Substitutions in a nanobody against a Spirochaetaceae HPr family protein

Target, a phosphotransferase system HPr family protein from Spirochaetaceae: MITRELTVTNPKGIHVRPSGLLYKAALKHQSRIVLSKNGQQADCREIVMILALGAQQGDIITLQVEGPDEVEAAAEIEEIFSLNFMDTD

Starting nanobody (residues numbered sequentially along the chain): QVQLVESGGGLVQAGGSLRLSCAASGSIGSINYMGWYRQAPGKQRELVATISTFGIIEYADSVKGRFTISRDNAKNTVYLQMNSLKPEDTAVYYCRHRQKVGRSLEDYWGQGTQVTVSS

A model of the two together, with the target as the first chain:
């Protein structure tokens, strides 16, 4: 299992379009990808759960990834955060 | 730091196909996305398609199902296969390269290539 702390840097936070990127990434991988904010968890295969996090600029998100491709899956989620959700904000 | 070389634009009849290429060179960061934006006369530049190094893809709704973006990470080259072209696709198509270097997001644009679709 891989655990990371990621910061939301995009000005408008994780709304519909950014959530779609995380959802698409989750569908590409066999590993379970979970984002957490203040104890609230979101399985990234469920886009409604990602939206429900209500993640805003400056929020610290815990990433947990577990599965056969967890290294690649975690790296892809870290890429999305690093690239400011590919400017979908 | 990053140079973009675009190719593949031109004139094509409606229903036809074109393939755009954009090669990035210079100081290429490992965390990047590339893609295509387009601008028709009198309109704002709009997203066409983007692809990250991990293959995360976005398409504009107007091109979904007709256009396919791909990339070759070893060559730092992005491709846009444009099928079933319509007159509404007529625009200047710009390659974009955006990368994270340290704490900075860097942004590079190509000079653009004209795509003209005749009816």
């Amino acid at each position: 299992m891989i655990t990371r702390e990621l910061t939301v840097t995009n000005p408008k936070g994780i709304h519909v379009r950014p959530s779609g990127l995380l959802y698409k990434a989750a569908l590409k991988h066999q590993s379970r990808i979970v984002l957490s904010k203040n104890g609230q968890q979101a399985d990234c295969r469920e886009i409604v759960m990602i939206l429900a996090l209500g993640a805003q600029q400056g929020d610290i998100i815990t990433l947990q990834v577990e599965g056969p491709d967890e290294v690649e899956a975690a790296a892809e989620i870290e890429e999305i955060f690093s690239l400011n959700f590919m400017d979908t904000d | 730091q990053v140079q973009l070389v675009e190719s593949g634009g031109g004139l094509v009849q409606a229903g036809g196909s074109l393939r755009l290429s954009c090669a990035a060179s210079g100081s290429i960061g490992s965390i990047n996305y590339m893609g295509w934006y387009r601008q028709a006369p009198g309109k704002q530049r709009e997203l066409v398609a983007t692809i990250s190094t991990f293959g995360i893809i976005e398409y504009a709704d107007s091109v979904k199902g007709r256009f396919t973006i791909s990339r070759d990470n070893a060559k730092n080259t992005v491709y846009l296969q444009m099928n079933s072209l319509k007159p509404e696709d007529t625009a200047v198509y710009y390659c974009r390269h955006r990368q994270k270097v340290g704490r900075s997001l860097e942004d590079y644009w190509g000079q653009g290539t004209q795509v003209t679709v005749s009816s």

All structures and binding outcomes described here are computed, not measured.

1. Nanobody tyrosine 33, in CDR1, is changed to proline. The tyrosine rests against target Leu83, Met86 and Asp87 and hydrogen-bonds to Asp87 and the Met86 backbone. The variant's predicted affinity is far lower than that of the starting design, which remains the running best. No reliable binding arrangement emerges, probably because proline cannot supply those hydrogen bonds and constrains the backbone.

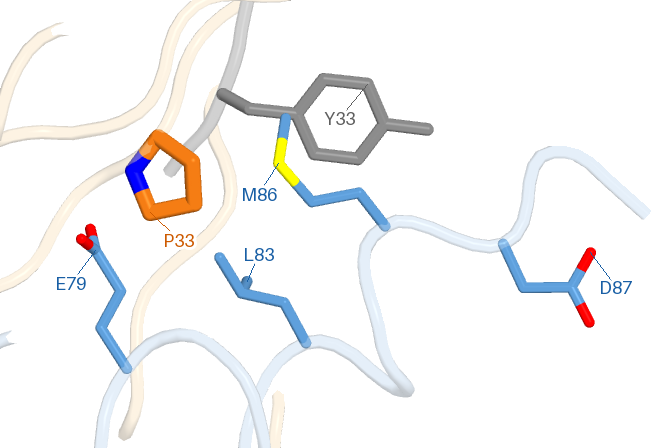
Tyrosine 33 (gray) to proline (orange), with target Glu79, Leu83, Met86 and Asp87 in blue. In every panel, a dashed line is a polar contact in that particular model; some don't hold up in repeat predictions, and the text doesn't count them.

2. The same Tyr33, bordering target Leu83, Met86 and Asp87, is changed to aspartate. With this substitution in place, predicted binding is much weaker than for the running best. The nanobody again cannot be placed with confidence. A short, negative side chain is likely a poor match for both the nonpolar Leu83 and the acidic Asp87.

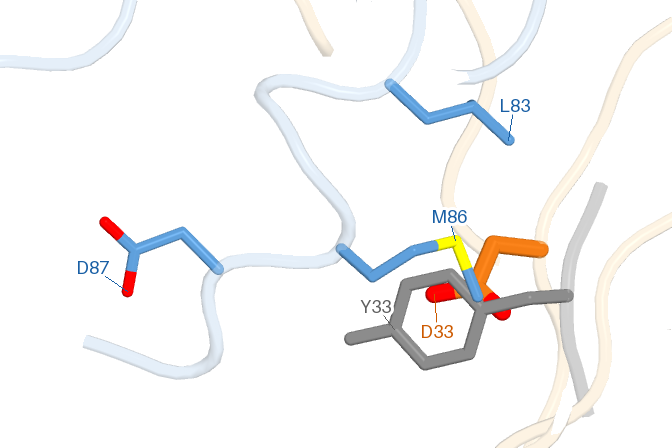
Tyrosine 33 to aspartate, with target Leu83, Met86 and Asp87.

3. The next variant changes tyrosine 33 to lysine, at the same target patch. Predicted binding under this substitution is improved, and the variant becomes the running best. The nanobody shifts, and Lys33 lies against target Leu83 and hydrogen-bonds to its backbone. Nanobody Ile31 moves from target Leu83 to Glu79, and Ile56 from Glu76 to Asn84, while target Met86 exchanges nanobody Ser52 for Glu58. Lysine plausibly suits this acidic surface by combining a slender nonpolar stem with a positive tip.

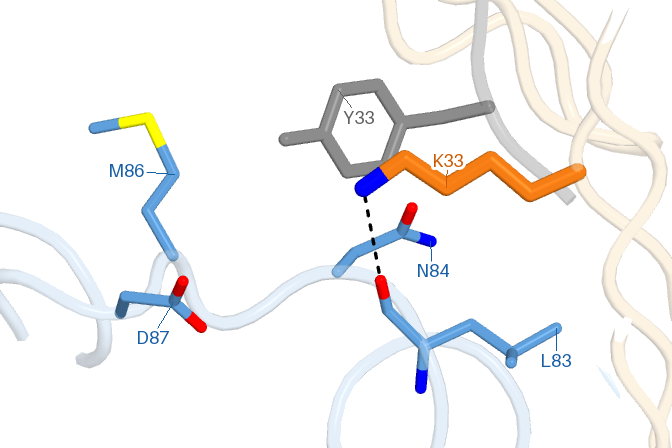
Tyrosine 33 to lysine, with target Leu83, Asn84, Met86 and Asp87.

4. Here phenylalanine 54 to leucine, in CDR2, is examined. The phenylalanine sits against target Ala75, Glu76 and Glu79, and its backbone hydrogen-bonds to Lys28 and Glu79. Modelled binding is greatly diminished, and the substitution is dropped. No dependable complex is obtained, suggesting that a branched side chain cannot replace a flat ring against this helix.

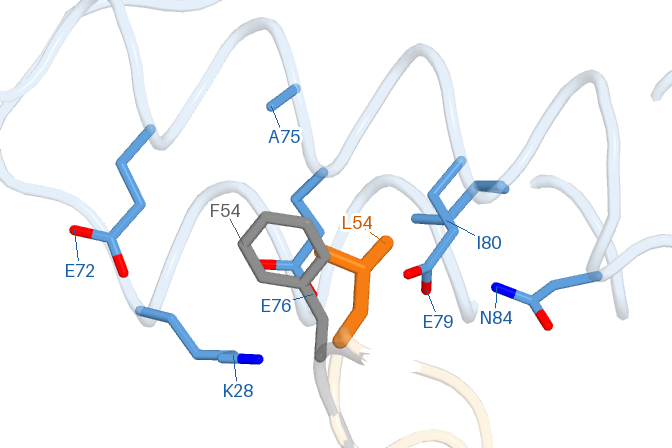
Phenylalanine 54 to leucine, overlaid on the earlier pose, with target Lys28, Ala75, Glu76 and Glu79 among the residues drawn.

5. Leucine 105, a CDR3 residue that only grazes target Ser82 and Leu83, is changed to isoleucine. This has essentially no effect on predicted binding, and the running best keeps leucine. Ile105 settles against target Leu83, while nanobody Glu58 loses target Met86. Either nonpolar isomer appears adequate at this edge of the interface.

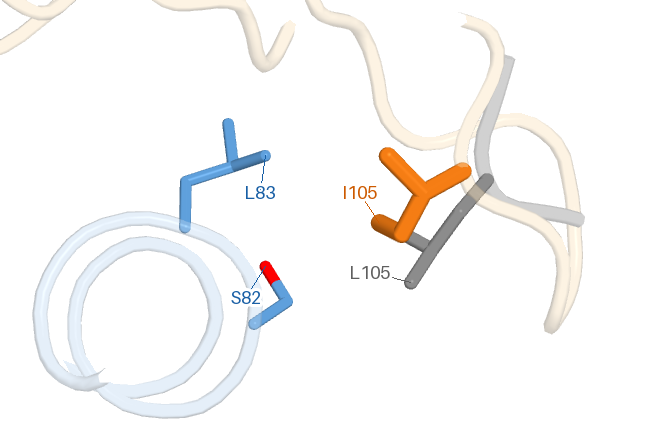
Leucine 105 to isoleucine, with target Ser82 and Leu83.

6. Lysine 33, which contacts target Leu83 and hydrogen-bonds to its backbone, is changed to arginine. Relative to the running best, computed binding deteriorates sharply, so lysine stays. The model finds no convincing placement. Positive charge alone is evidently insufficient, and arginine's broad end group may not fit where the lysine amine does.

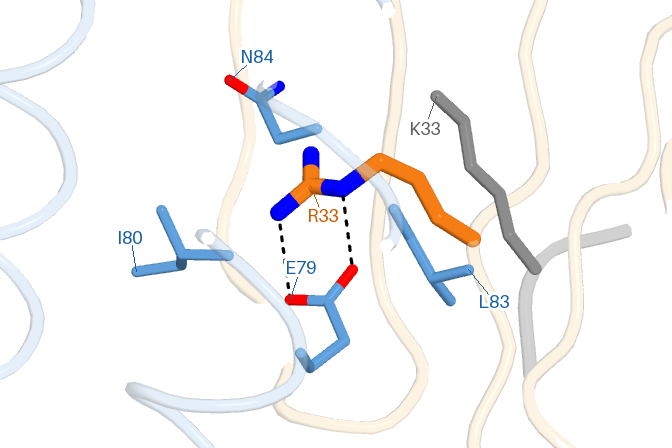
Lysine 33 to arginine, with target Glu79, Ile80, Leu83 and Asn84.

7. Phenylalanine 54, lying on target Ala75, Glu76 and Glu79, is changed to tryptophan. This variant's predicted affinity is far below that of the running best, and it is set aside. Its position on the target is uncertain. Together with the leucine result, this suggests that the site accepts a flat ring of limited size.

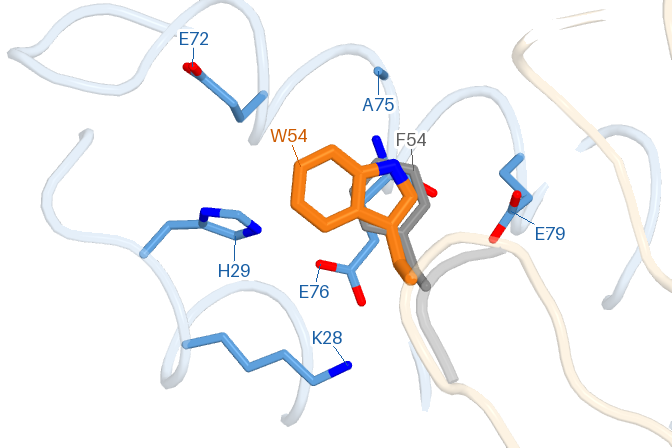
Phenylalanine 54 to tryptophan, with target Lys28, Ala75, Glu76 and Glu79 among the residues drawn.

8. This variant combines asparagine 32 to serine, serine 52 to proline and phenylalanine 54 to alanine. Asn32 brushes target Glu79 and Leu83, Ser52 hydrogen-bonds to Glu79, and Phe54 covers Ala75, Glu76 and Glu79. With these in place, predicted binding is much weaker, and none is kept. No reliable complex results. Loss of the Ser52 hydroxyl or the Phe54 ring could be responsible, but the effects cannot be separated.

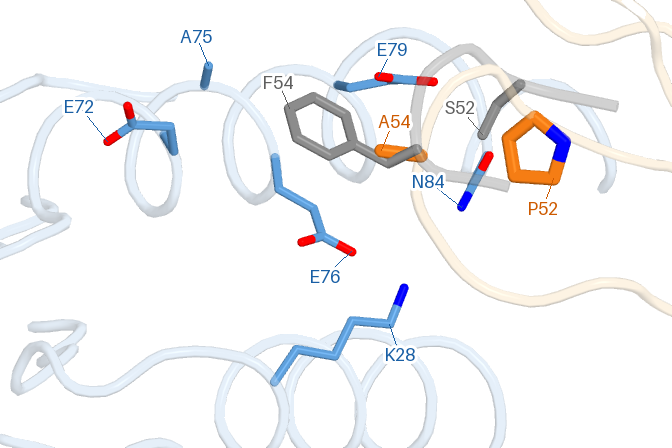
Phenylalanine 54 to alanine and serine 52 to proline, with target Ala75, Glu76, Glu79 and Asn84 among the residues drawn.

9. Leucine 105, at the fringe of target Ser82 and Leu83, is changed to glutamate. Predicted binding under this substitution is severely impaired, and leucine is retained. Glu105 makes no lasting target contact. Nanobody Lys33 trades its bond to the target Leu83 backbone for a salt bridge with Asp87, and nanobody Ile56 loses target Asn84. Since isoleucine is tolerated, the likely problem is negative charge near an acidic target.

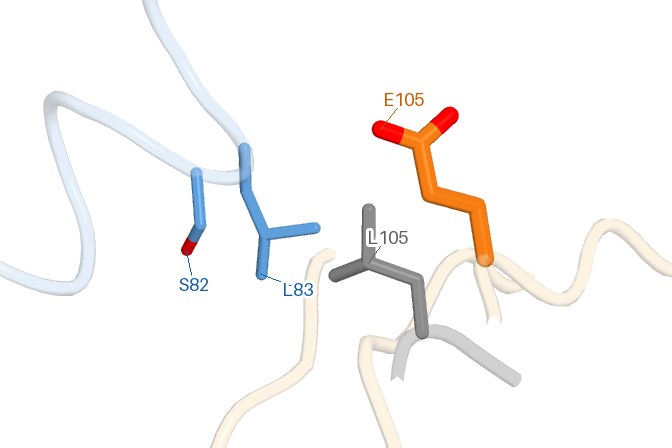
Leucine 105 to glutamate, with target Ser82 and Leu83.

10. Here threonine 53 to tyrosine, in CDR2, is examined. The threonine hydrogen-bonds to target Glu79 through both side chain and backbone. Modelled binding is enhanced, giving a new running best. Tyr53 keeps only the backbone bond, while nanobody Lys33 gains a hydrogen bond to target Asn84 and nanobody Ser52 packs against Glu79. Nanobody Glu58 loses target Met86. The ring makes no evident target contact, so its benefit may be indirect, through the seating of the loop.

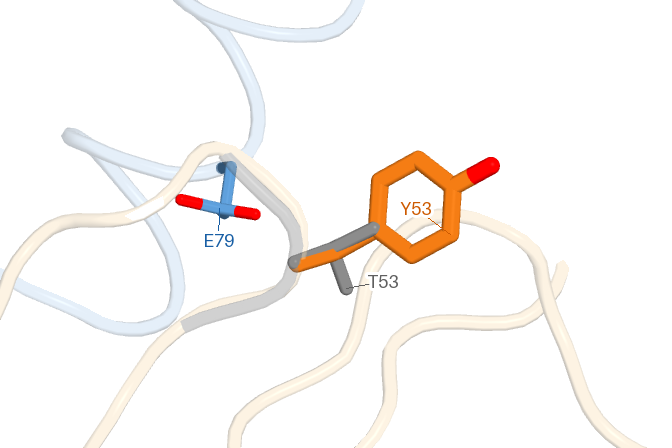
Threonine 53 to tyrosine, with target Glu79.

11. Glutamate 58, in CDR2, forms a salt bridge with target Arg17 and touches Thr88, and is changed to histidine. The substitution improves predicted binding and is carried forward. His58 rests against target Asp87, and the hydrogen bond from nanobody Lys33 to target Asn84 disappears. Removing a negative charge near the target's acidic end may outweigh the lost salt bridge.

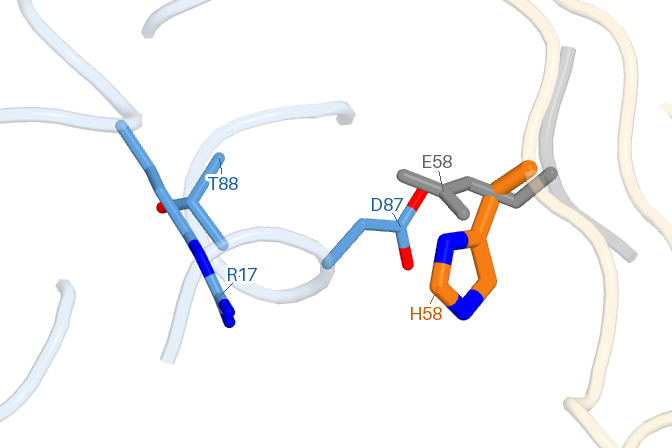
Glutamate 58 to histidine, with target Arg17, Asp87 and Thr88.

12. Serine 52, which packs against and hydrogen-bonds to target Glu79, is changed to asparagine. Relative to the running best, computed binding deteriorates greatly, so serine stays. The variant has no well-defined position on the target. Asparagine can also donate hydrogen bonds, so the site probably depends on the small size and geometry of serine.

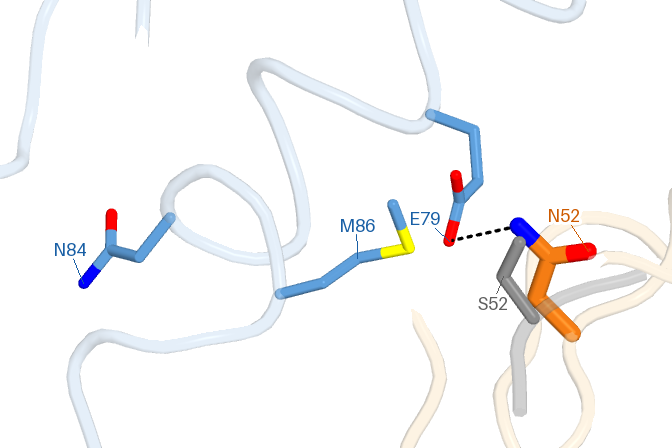
Serine 52 to asparagine, with target Glu79, Asn84 and Met86.

13. This CDR3 variant combines glutamine 99 to glutamate, arginine 103 to serine and serine 104 to threonine. Gln99 lightly touches target Leu83, and the others have no persistent contact. Predicted affinity is far lower than for the running best, which stands. None of the new residues engages the target steadily. Target Glu78 loses its salt bridge with nanobody Lys100 and its contact with Ile31, and nanobody Arg98 leaves target Leu83. A more negative loop may be repelled, though no substitution is isolated.

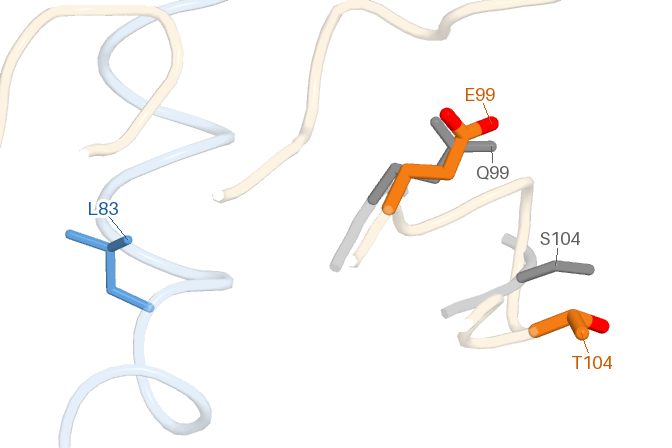
Glutamine 99 to glutamate and serine 104 to threonine, with target Leu83.

14. Isoleucine 56 to phenylalanine, lysine 100 to arginine and glycine 102 to leucine are made together. Ile56 lies on target Ile80 and Asn84, Lys100 forms a salt bridge with Glu78, and Gly102 skims Glu78. With these in place, predicted binding is much weaker, and all are discarded. Phe56 contacts target Leu21 and Asn84, Arg100 only grazes Thr9, Ser82 and Leu83, and Leu102 has no stable partner. Losing the salt bridge or the Ile80 contact may contribute.

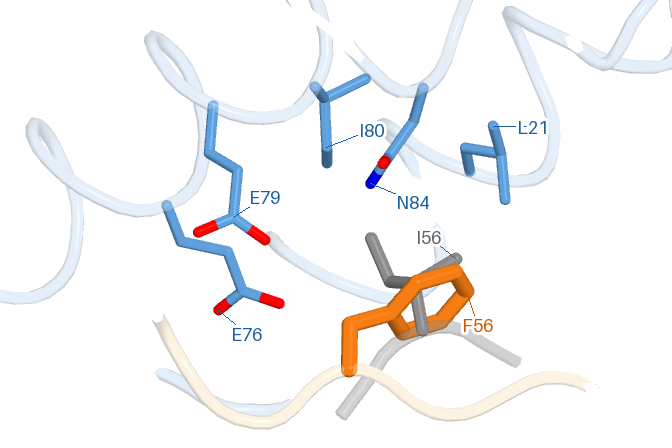
Isoleucine 56 to phenylalanine, with target Leu21, Glu76, Glu79, Ile80 and Asn84.

15. This variant combines asparagine 32 to serine, phenylalanine 54 to histidine and arginine 103 to serine. Asn32 brushes target Glu79 and Leu83, Phe54 covers Ala75, Glu76 and Glu79 with a backbone bond to Lys28, and Arg103 has no lasting contact. Predicted binding under these substitutions is improved, and all enter the running best. His54 keeps the phenylalanine's contacts and adds side-chain and backbone hydrogen bonds to target Glu79, which the Ser32 backbone also binds. Ser103 stays uninvolved, and nanobody Arg98 loosens from target Leu83. A compact polar ring plausibly suits this site, but the gain cannot be assigned to one substitution.

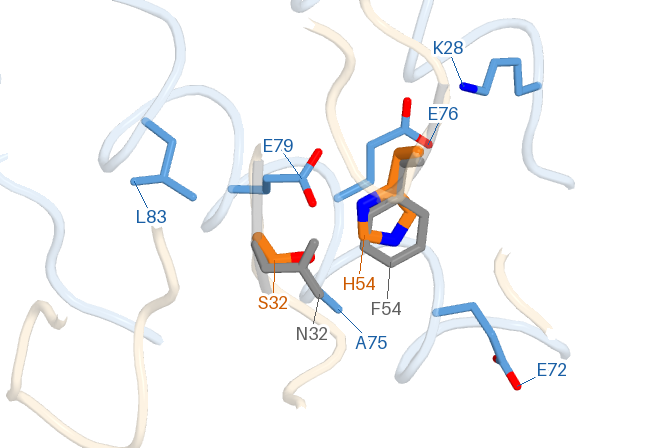
Phenylalanine 54 to histidine and asparagine 32 to serine, with target Lys28, Ala75, Glu76, Glu79 and Leu83 among the residues drawn.

16. Here isoleucine 31 to valine, lysine 33 to arginine and serine 52 to tyrosine are examined. Ile31 rests on target Ala75, Glu78 and Glu79, Lys33 holds Leu83 and now forms a salt bridge with Asp87, and Ser52 binds Glu79. Modelled binding is greatly diminished, and the running best is unchanged. No trustworthy complex emerges. This agrees with the earlier results for Arg33 and for a larger residue at 52, and leaves the effect of Val31 unknown.

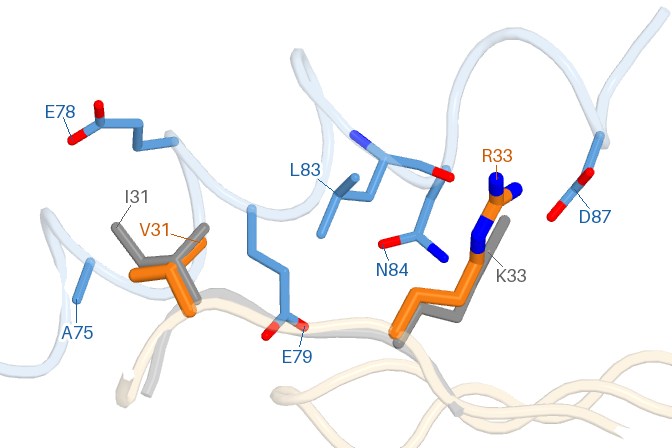
Lysine 33 to arginine and isoleucine 31 to valine, overlaid on the earlier pose, with target Ala75, Glu78, Glu79, Leu83, Asn84 and Asp87.

17. Arginine 98, in CDR3 and only marginally in contact with target Leu83, is changed to glutamate. This greatly weakens predicted binding and is not kept. The nanobody can no longer be confidently placed. So light a contact hardly explains the loss, and charge reversal near an acidic surface is a likelier cause.

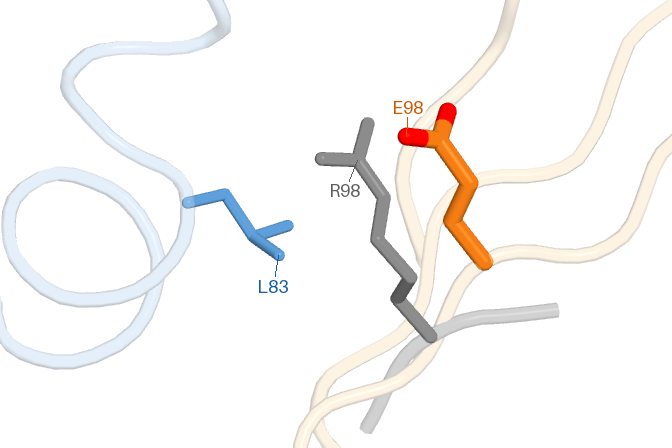
Arginine 98 to glutamate, with target Leu83.

18. Serine 30, in CDR1 and just within reach of target Glu79, is changed to lysine. Relative to the running best, computed binding deteriorates sharply, so serine stays. Lys30 likewise only grazes Glu79, and the contacts do not explain the result.

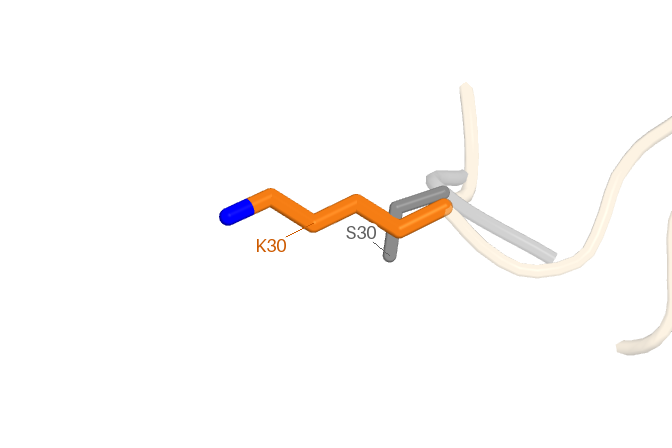
Serine 30 to lysine, with no target residue close enough to be drawn.

The best design overall is variant 15, carrying Ser32, Lys33, Tyr53, His54, His58 and Ser103. Its interface is modelled with confidence, and it is predicted to bind far better than the starting nanobody.

Final nanobody: QVQLVESGGGLVQAGGSLRLSCAASGSIGSISKMGWYRQAPGKQRELVATISYHGIIHYADSVKGRFTISRDNAKNTVYLQMNSLKPEDTAVYYCRHRQKVGSSLEDYWGQGTQVTVSS

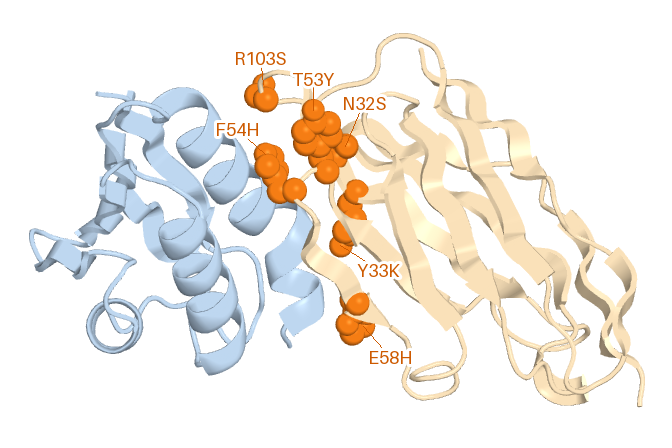
The final complex, with the target pale blue, the nanobody pale orange and side chains that differ from the start as orange spheres.

The predictions favor a binder that grips the target's acidic helical surface from Ala75 to Asp87, centered on Glu79. That glutamate takes hydrogen bonds from the nanobody backbone at 32, 53 and 54 and from the side chains of Ser52 and His54. Position 52 is best kept as a small serine, 53 favors tyrosine over threonine, and 54 suits a compact flat ring. Lysines serve on either side, with nanobody Lys33 engaging target Leu83 and Asp87 and nanobody Lys100 pairing with target Glu78. Nanobody Ile31 and Ile56 provide nonpolar packing, on target Ala75, Glu78 and Glu79 and on Ile80 and Asn84, respectively. Histidine is favored over glutamate at 58, although it is not among the final design's main contacts.

The predictions disfavor acidic residues at nanobody positions 33, 98 and 105, proline at 33, larger residues at 52, and leucine or tryptophan at 54. Positive charge is no general remedy, since arginine at 33 and lysine at 30 both greatly reduce predicted binding.